# Fitting a nanobody to a MocB-like protein

The site on this MocB-like protein from Eubacteriales posed a problem of mixed chemistry. Its helices and loops placed aromatic and aliphatic side chains right beside charged ones, so a binder had to cover greasy surface without leaving the neighboring polar groups short of partners.

The target sequence was: MQRNIIRQFRLNKEENETLKRKAKLCCVTDSALIRMLILGFIPKPKPDKEFYDALRYLSSISNSLHQISAKANALNFVDVPKLEKELKNIEKLKDDLYSKYINPDRDDDKWR

The starting binder, a nanobody, was: EVQLVESGGGLVQAGGSLRLSCVASGINLSLDDMAWYRQPPGNERDWVATIREDLTFYADSVKGRFTVSRDNAKNTLYLQMNSLEPEDTATYYCWDRDSNIWGQGTLVTVSS

This is the structural model for those sequences.
Amino acid sequence: MQRNIIRQFRLNKEENETLKRKAKLCCVTDSALIRMLILGFIPKPKPDKEFYDALRYLSSISNSLHQISAKANALNFVDVPKLEKELKNIEKLKDDLYSKYINPDRDDDKWR
Amino acid sequence: EVQLVESGGGLVQAGGSLRLSCVASGINLSLDDMAWYRQPPGNERDWVATIREDLTFYADSVKGRFTVSRDNAKNTLYLQMNSLEPEDTATYYCWDRDSNIWGQGTLVTVSS
Repeated sequence: MQRNIIRQFRLNKEENETLKRKAKLCCVTDSALIRMLILGFIPKPKPDKEFYDALRYLSSISNSLHQISAKANALNFVDVPKLEKELKNIEKLKDDLYSKYINPDRDDDKWR
Repeated sequence: EVQLVESGGGLVQAGGSLRLSCVASGINLSLDDMAWYRQPPGNERDWVATIREDLTFYADSVKGRFTVSRDNAKNTLYLQMNSLEPEDTATYYCWDRDSNIWGQGTLVTVSS
């Protein structure tokens, strides 16, 4: 979809500095930030490498435990249902952390 | 110009499956957080799933039914949707978080 429509508006100094600062923190242009906010998204600062490394560790642990669970179930050595419950908890934590710290928020209250 | 183009949407009965594709041009997706969002009729655009390298993340409503994947050689993002329900009816968008570029969407309709 082409962006063919131009709109003009005035900002004061504080509004302009805030727009520039937020766009920089989110690694987008001023116009991209405005378009994102119009769609009702609130973007977040890009996390550092260590946060992504932590998510990778959670994924690696989950994959290893799935493999162990499959082999242990075949050999009847562990409480497989309890292990699968904990694996689901780990996967949920991983997804919740991504959503909380990386996904943009939804501005459900922007017109109160 | 950077573009994302979704395809694979259509009409499917409840319990069925669809595979969506998102082909990128003008950008290398291999290191980006690439996401699927969906917008049900008359509602806001909601997060579905994200892939970064080999890490995948899912919204609660789709865990266990949807799988996001990527083919770096084809510069293509996929969403495999299984066990579809009428509540999955929406326009599905791919999004590159790091460039903040959206596709134009592909409509998925799930009939009961």

All structures and binding outcomes here were predicted from models of the complex, and none was measured. Numbering runs sequentially along each chain and follows no antibody scheme. A script made each variant from the working design, meaning the best one up to that point.

## CDR1 and CDR2 against the helices

The first variant carried D33→F in CDR1, where the aspartate had hydrogen-bonded to target Y98. The replacement was predicted to be strongly deleterious and was dropped. No reliable binding arrangement emerged, so any explanation is tentative, but a bulky nonpolar ring probably suited this polar spot poorly.

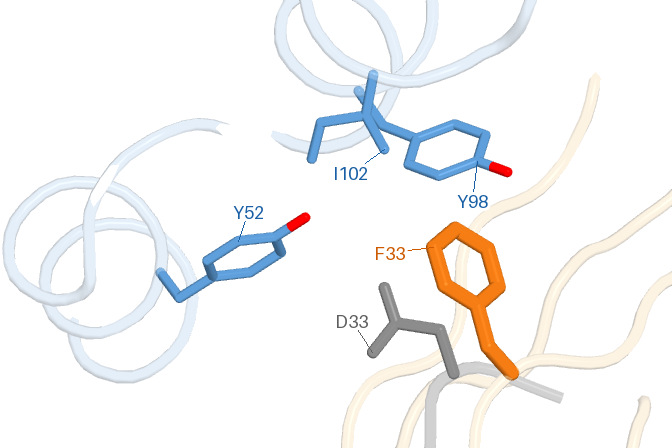
D33→F is shown with the old side chain in gray, the new one in orange, and target Y52, Y98 and I102 in blue. These views use one predicted model apiece and draw its polar contacts as dashes; the text goes by what most predictions agree on, which may be fewer bonds.

In CDR2, R52→S shortened an arginine that had rested against target Y52. This was predicted to be neutral, and the starting sequence remained the working design. Serine only grazed the ring. Nearby, binder D33 gained a salt bridge to target K46, and binder T50 took over its hydrogen bond to target Y98. Either the arginine's packing mattered little or these shifts made up for it.

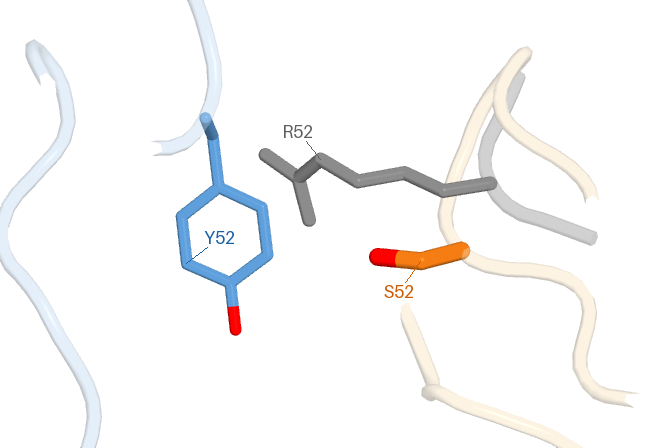
R52→S is shown beside target Y52.

F57→M changed a CDR2 ring that had lain against target L55, K94 and Y98. The variant underperformed badly in silico and could not be placed on the target with confidence. Methionine is also hydrophobic, so the phenylalanine, which stayed, may have contributed through its flat, rigid shape.

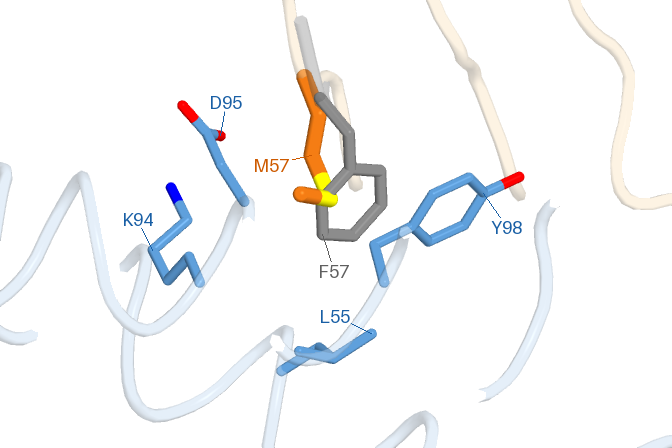
F57→M is shown among target L55, K94, D95 and Y98.

## CDR3 and the surface around target M36

R97→Y replaced a CDR3 arginine that had only skimmed target C26, K44, K46 and I102. The modelled interaction got stronger, and this variant became the working design. The tyrosine hydrogen-bonded to the backbone of target C26 and nestled against V28, M36, K46 and P104. Binder D33 also paired with target K46, while the hydrogen bond to target Y98 passed from binder D33 to T50. The ring probably filled space that arginine had used poorly, and it removed a positive charge from the vicinity of the target's lysines.

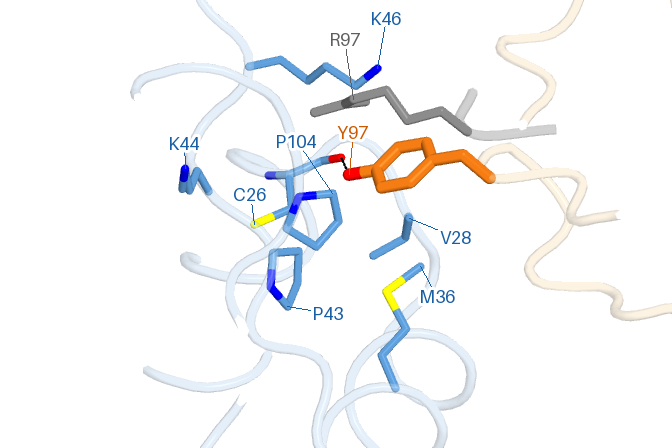
R97→Y is shown with target C26, V28, M36, K46 and P104.

Further along CDR3 came N100→I. The asparagine had touched target A32 and M36, hydrogen-bonded to the A32 backbone, and bonded through its own backbone to target R3. The variant was expected to be a weaker binder and was set aside. Isoleucine kept the R3 bond and lay against target A32, R35 and M36, but it could not hydrogen-bond to A32. Binder Y97 also lost its hold on target C26, V28 and K46, suggesting that a polar side chain at position 100 helped seat the loop.

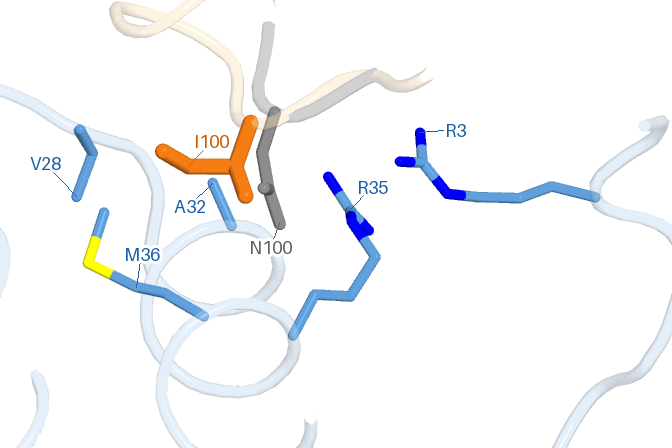
N100→I is shown with target R3, A32, R35 and M36.

## Around target Y98 and L55

D33→E lengthened the CDR1 acid, by then salt-bridged to target K46, by one methylene group. This replacement was predicted to be beneficial and was carried forward. Glutamate held the salt bridge and also hydrogen-bonded to target Y98. The extra reach apparently let it serve both partners, where aspartate had engaged one or the other.

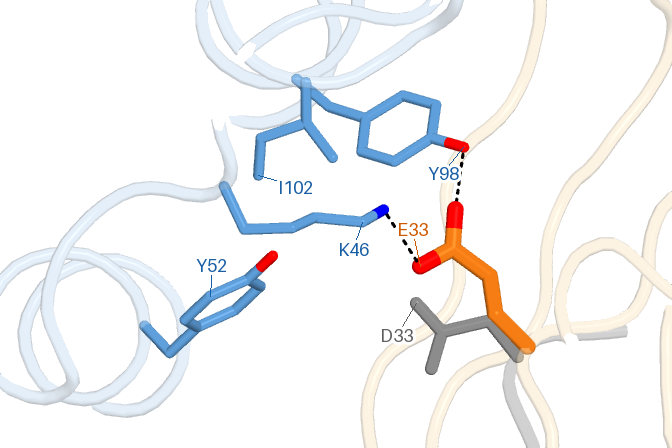
D33→E is shown with target K46, Y52, Y98 and I102.

T50→V swapped a hydroxyl for a methyl group in CDR2, where threonine had both touched and hydrogen-bonded to target Y98. The modelled interaction got weaker, so threonine stayed. Valine preserved the packing without the hydrogen bond, and binder Y97 slipped off target P104. Because the two side chains are nearly the same shape, the missing hydroxyl was the likely cause.

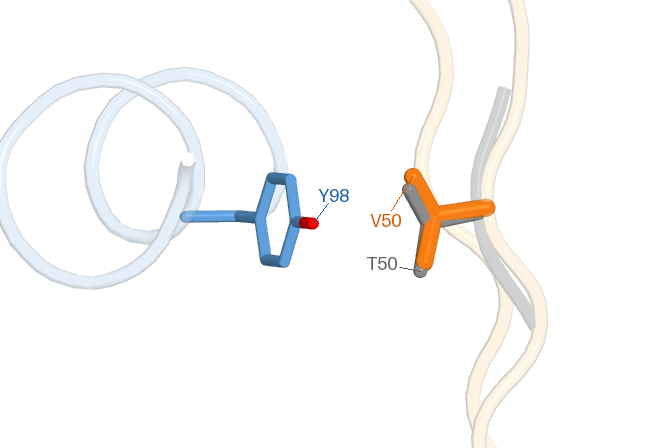
T50→V is shown beside target Y98.

The binder's L55→E put an acid in place of a CDR2 leucine that had leaned on the target's own L55 and on R56. The variant was expected to be a much weaker binder and was discarded. It yielded no trustworthy pose to inspect. Even with an arginine nearby, pulling a carboxylate out of water and against a leucine was plausibly too costly.

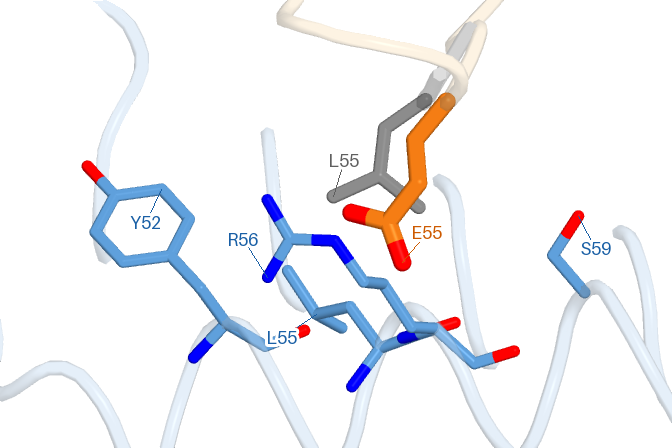
Binder L55→E is laid onto the earlier design's pose, with target Y52, L55, R56 and S59.

## Near target R3 and Y52

I101→V trimmed a CDR3 side chain that had made only glancing contact with target R3. Performance in silico was essentially unchanged, and the working design kept isoleucine. Valine brushed R3 just as lightly, so the deleted methyl group seemed to do little at the interface.

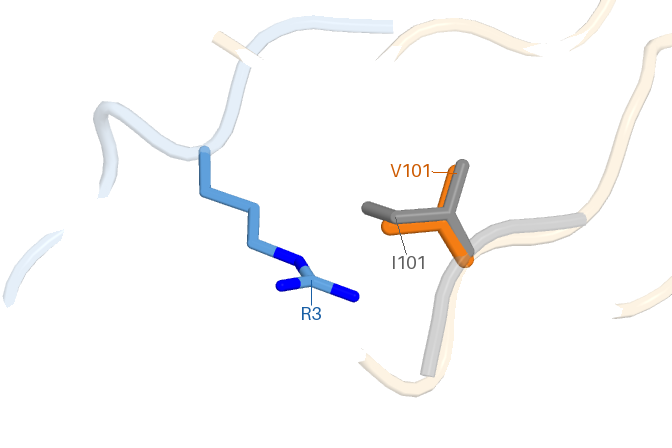
I101→V is shown beside target R3.

The next variant combined R52→L in CDR2 with S99→N in CDR3. The arginine had lain on target Y52, close to the like charge of target R56, while the serine had been at the fringe of target R3 and R35. Together the replacements outperformed the working design in silico, and both were kept. Leucine maintained the Y52 contact, and asparagine scarcely reached R3. Relief of charge repulsion without loss of packing is a plausible reading, though neither replacement was tested alone.

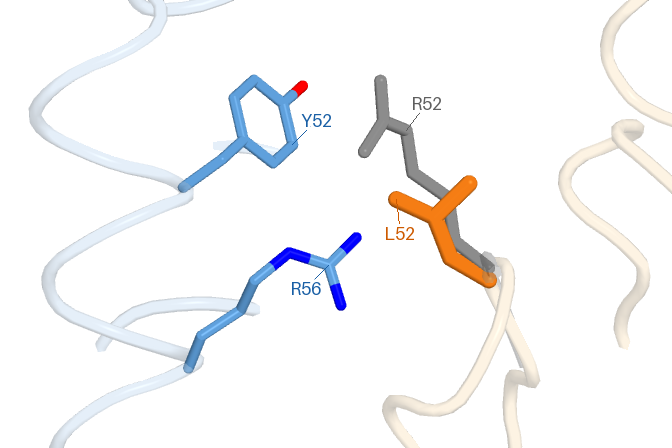
R52→L is shown with target Y52 and R56.

## The neighborhood of target K46

Y97→R restored the original CDR3 residue, removing a tyrosine that had bonded to the backbone of target C26 and contacted V28, M36, P43, K46 and P104. The modelled interaction got far weaker, and tyrosine was retained. Arginine made only faint contact with target M36, K44, I102 and P104, supporting the idea that this patch favored a broad ring with a polar tip.

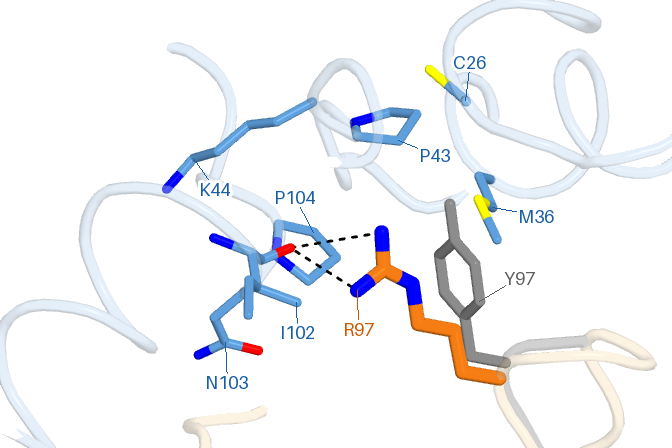
Y97→R is shown with target C26, M36, P43, K44, I102 and P104.

E33→L exchanged the CDR1 glutamate, which had paired with target K46 and both bonded to and rested on Y98, for a nonpolar residue of similar size. The prediction was strongly deleterious, and glutamate stayed. Leucine hardly met target Y98 and I102, and binder Y97 came away from target P43 and K46. As with phenylalanine earlier, hydrophobic bulk seemed no substitute for the carboxylate.

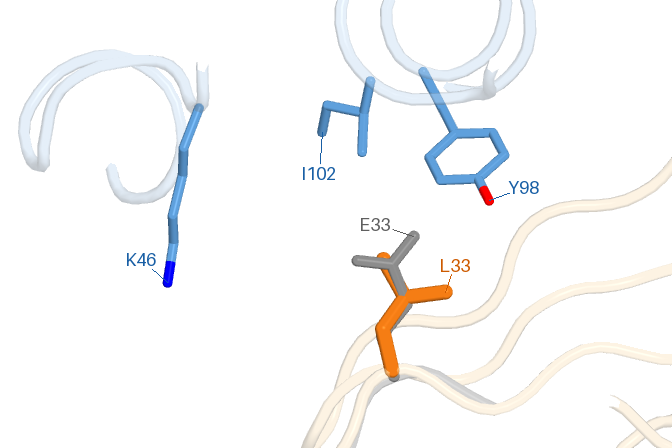
E33→L is shown with target K46, Y98 and I102.

L52→K and Y97→I came together. The leucine had contacted target Y52, and the tyrosine had covered the patch that included target C26, M36 and K46. This variant underperformed in silico and was not adopted. Lysine still lay against Y52, but isoleucine only grazed target V28, M36 and Y98. New contacts from binder W95 to target F41 and from binder D98 to target K46 evidently did not compensate. Losing the ring may have hurt, as may the return of positive charge at position 52, but the effects could not be separated.

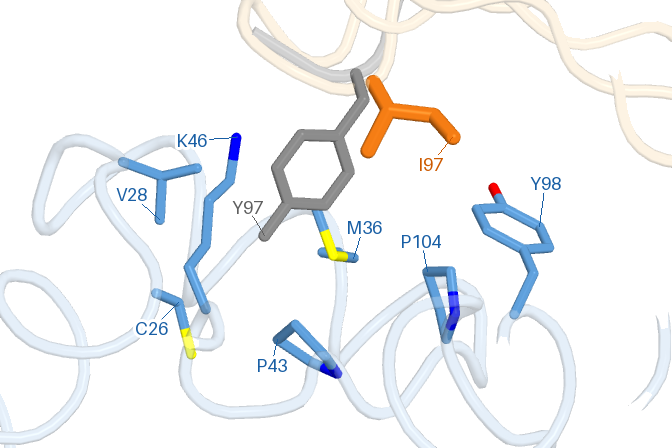
Y97→I is shown with target C26, V28, M36, K46 and Y98.

## The helices bearing target R35 and K94

N100→D turned the CDR3 amide into an acid of nearly the same shape. The asparagine had hydrogen-bonded to target R3 and A32 and sat against A32 and M36. The variant was expected to be a stronger binder and became the working design. Aspartate gave up the A32 hydrogen bond, kept the packing and the backbone bond to R3, and added salt bridges to target R3 and R35. Complementary charge was the likely gain.

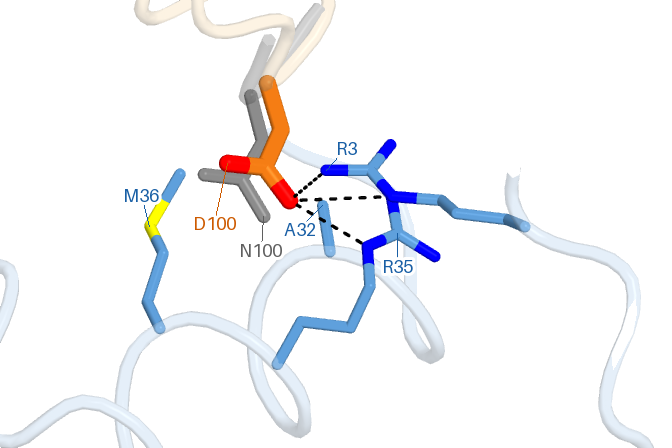
N100→D is shown with target R3, A32, R35 and M36.

F57→W enlarged the CDR2 ring that had contacted target L55, K94 and Y98, while I101→T altered the CDR3 residue that had brushed target R3. The pair was predicted to be deleterious, and neither was kept. Tryptophan stayed against K94 and Y98 and hydrogen-bonded to the K94 backbone, but it no longer met target L55. Threonine remained marginal, and binder Y97 lost contact with target P104. The larger ring may have fitted less well, although a cost from threonine could not be excluded.

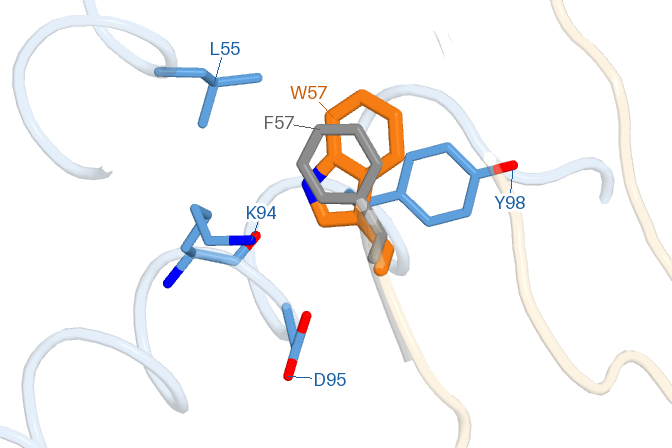
F57→W is shown with target L55, K94, D95 and Y98.

E33→N and D100→N replaced acids with amides. The glutamate had engaged target K46 and Y98, and the aspartate had paired with target R3 and R35. This variant underperformed by a wide margin in silico, so both acids remained. Binder N33 found no lasting partner, and binder Y97 lost its contact with target K46. Binder N100 regained the hydrogen bond to the backbone of target A32 but formed no salt bridges. Lost charge pairing probably explained the drop, with each position's share unknown.

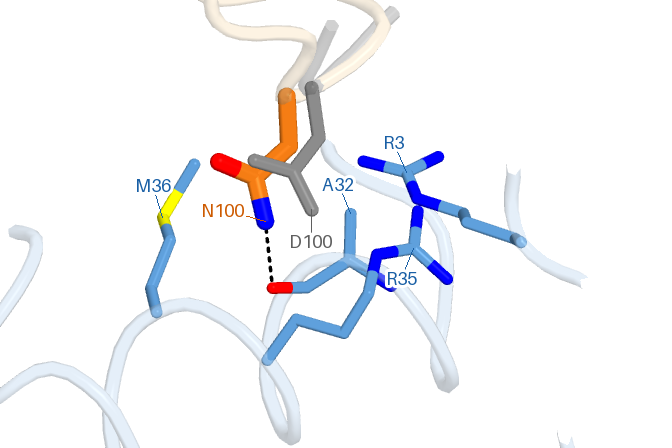
D100→N is shown with target R3, A32, R35 and M36.

D100→S put a small hydroxyl side chain where aspartate had bridged to target R3 and R35 and touched A32 and M36. The modelled interaction weakened, and aspartate was retained. Serine bonded through its backbone to R3 and R35 and also hydrogen-bonded to the A32 backbone, while binder N99 added a backbone bond to R35. These neutral bonds apparently could not replace the salt bridges and the M36 contact.

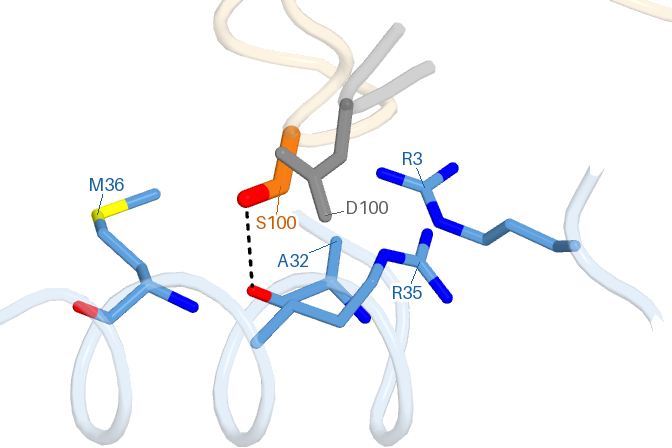
D100→S is shown with target R3, A32, R35 and M36.

## The interface as a whole

The best design carried D33→E, R52→L, R97→Y, S99→N and N100→D. Its interface was modelled with confidence, and it was expected to be a much stronger binder than the starting nanobody.

Its sequence was: EVQLVESGGGLVQAGGSLRLSCVASGINLSLDEMAWYRQPPGNERDWVATILEDLTFYADSVKGRFTVSRDNAKNTLYLQMNSLEPEDTATYYCWDYDNDIWGQGTLVTVSS

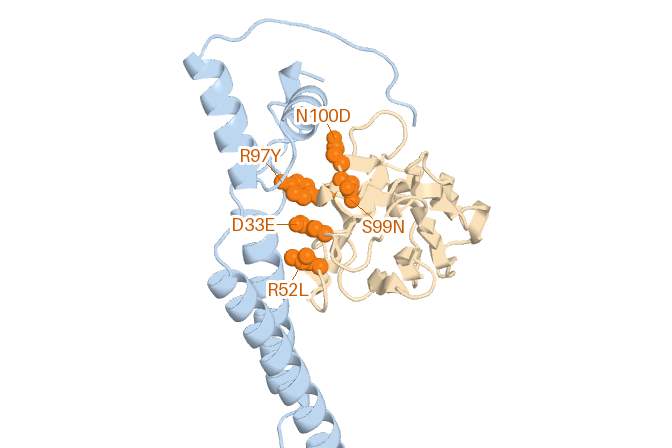
The final complex is shown with the target in pale blue, the binder in pale orange, and the side chains that differ from the start as orange spheres.

The predictions favored acids that could reach the target's basic residues: glutamate at binder position 33 for target K46 and the adjacent Y98, and aspartate at 100 for target R3 and R35. They also favored side chains that could pack and hydrogen-bond at once, with tyrosine at 97 on the patch around target M36 and threonine at 50 against target Y98. Over target L55, they preferred leucine at binder position 55 and phenylalanine at 57.

Binder positions 52 and 101 each tolerated a smaller residue, and leucine at 52 was favored in combination with asparagine at 99. Other contacts persisted but went untested, including binder E53 and D54 with target R56, and framework Y37 and W102 on target F41.

The models argued against removing the acids at 33 and 100, losing the hydroxyl at 50, or placing glutamate at 55, methionine at 57 or arginine at 97. Greater hydrophobicity alone was no recipe here: the favored binder covered the nonpolar patches while giving the charges and hydrogen-bonding groups beside them a partner.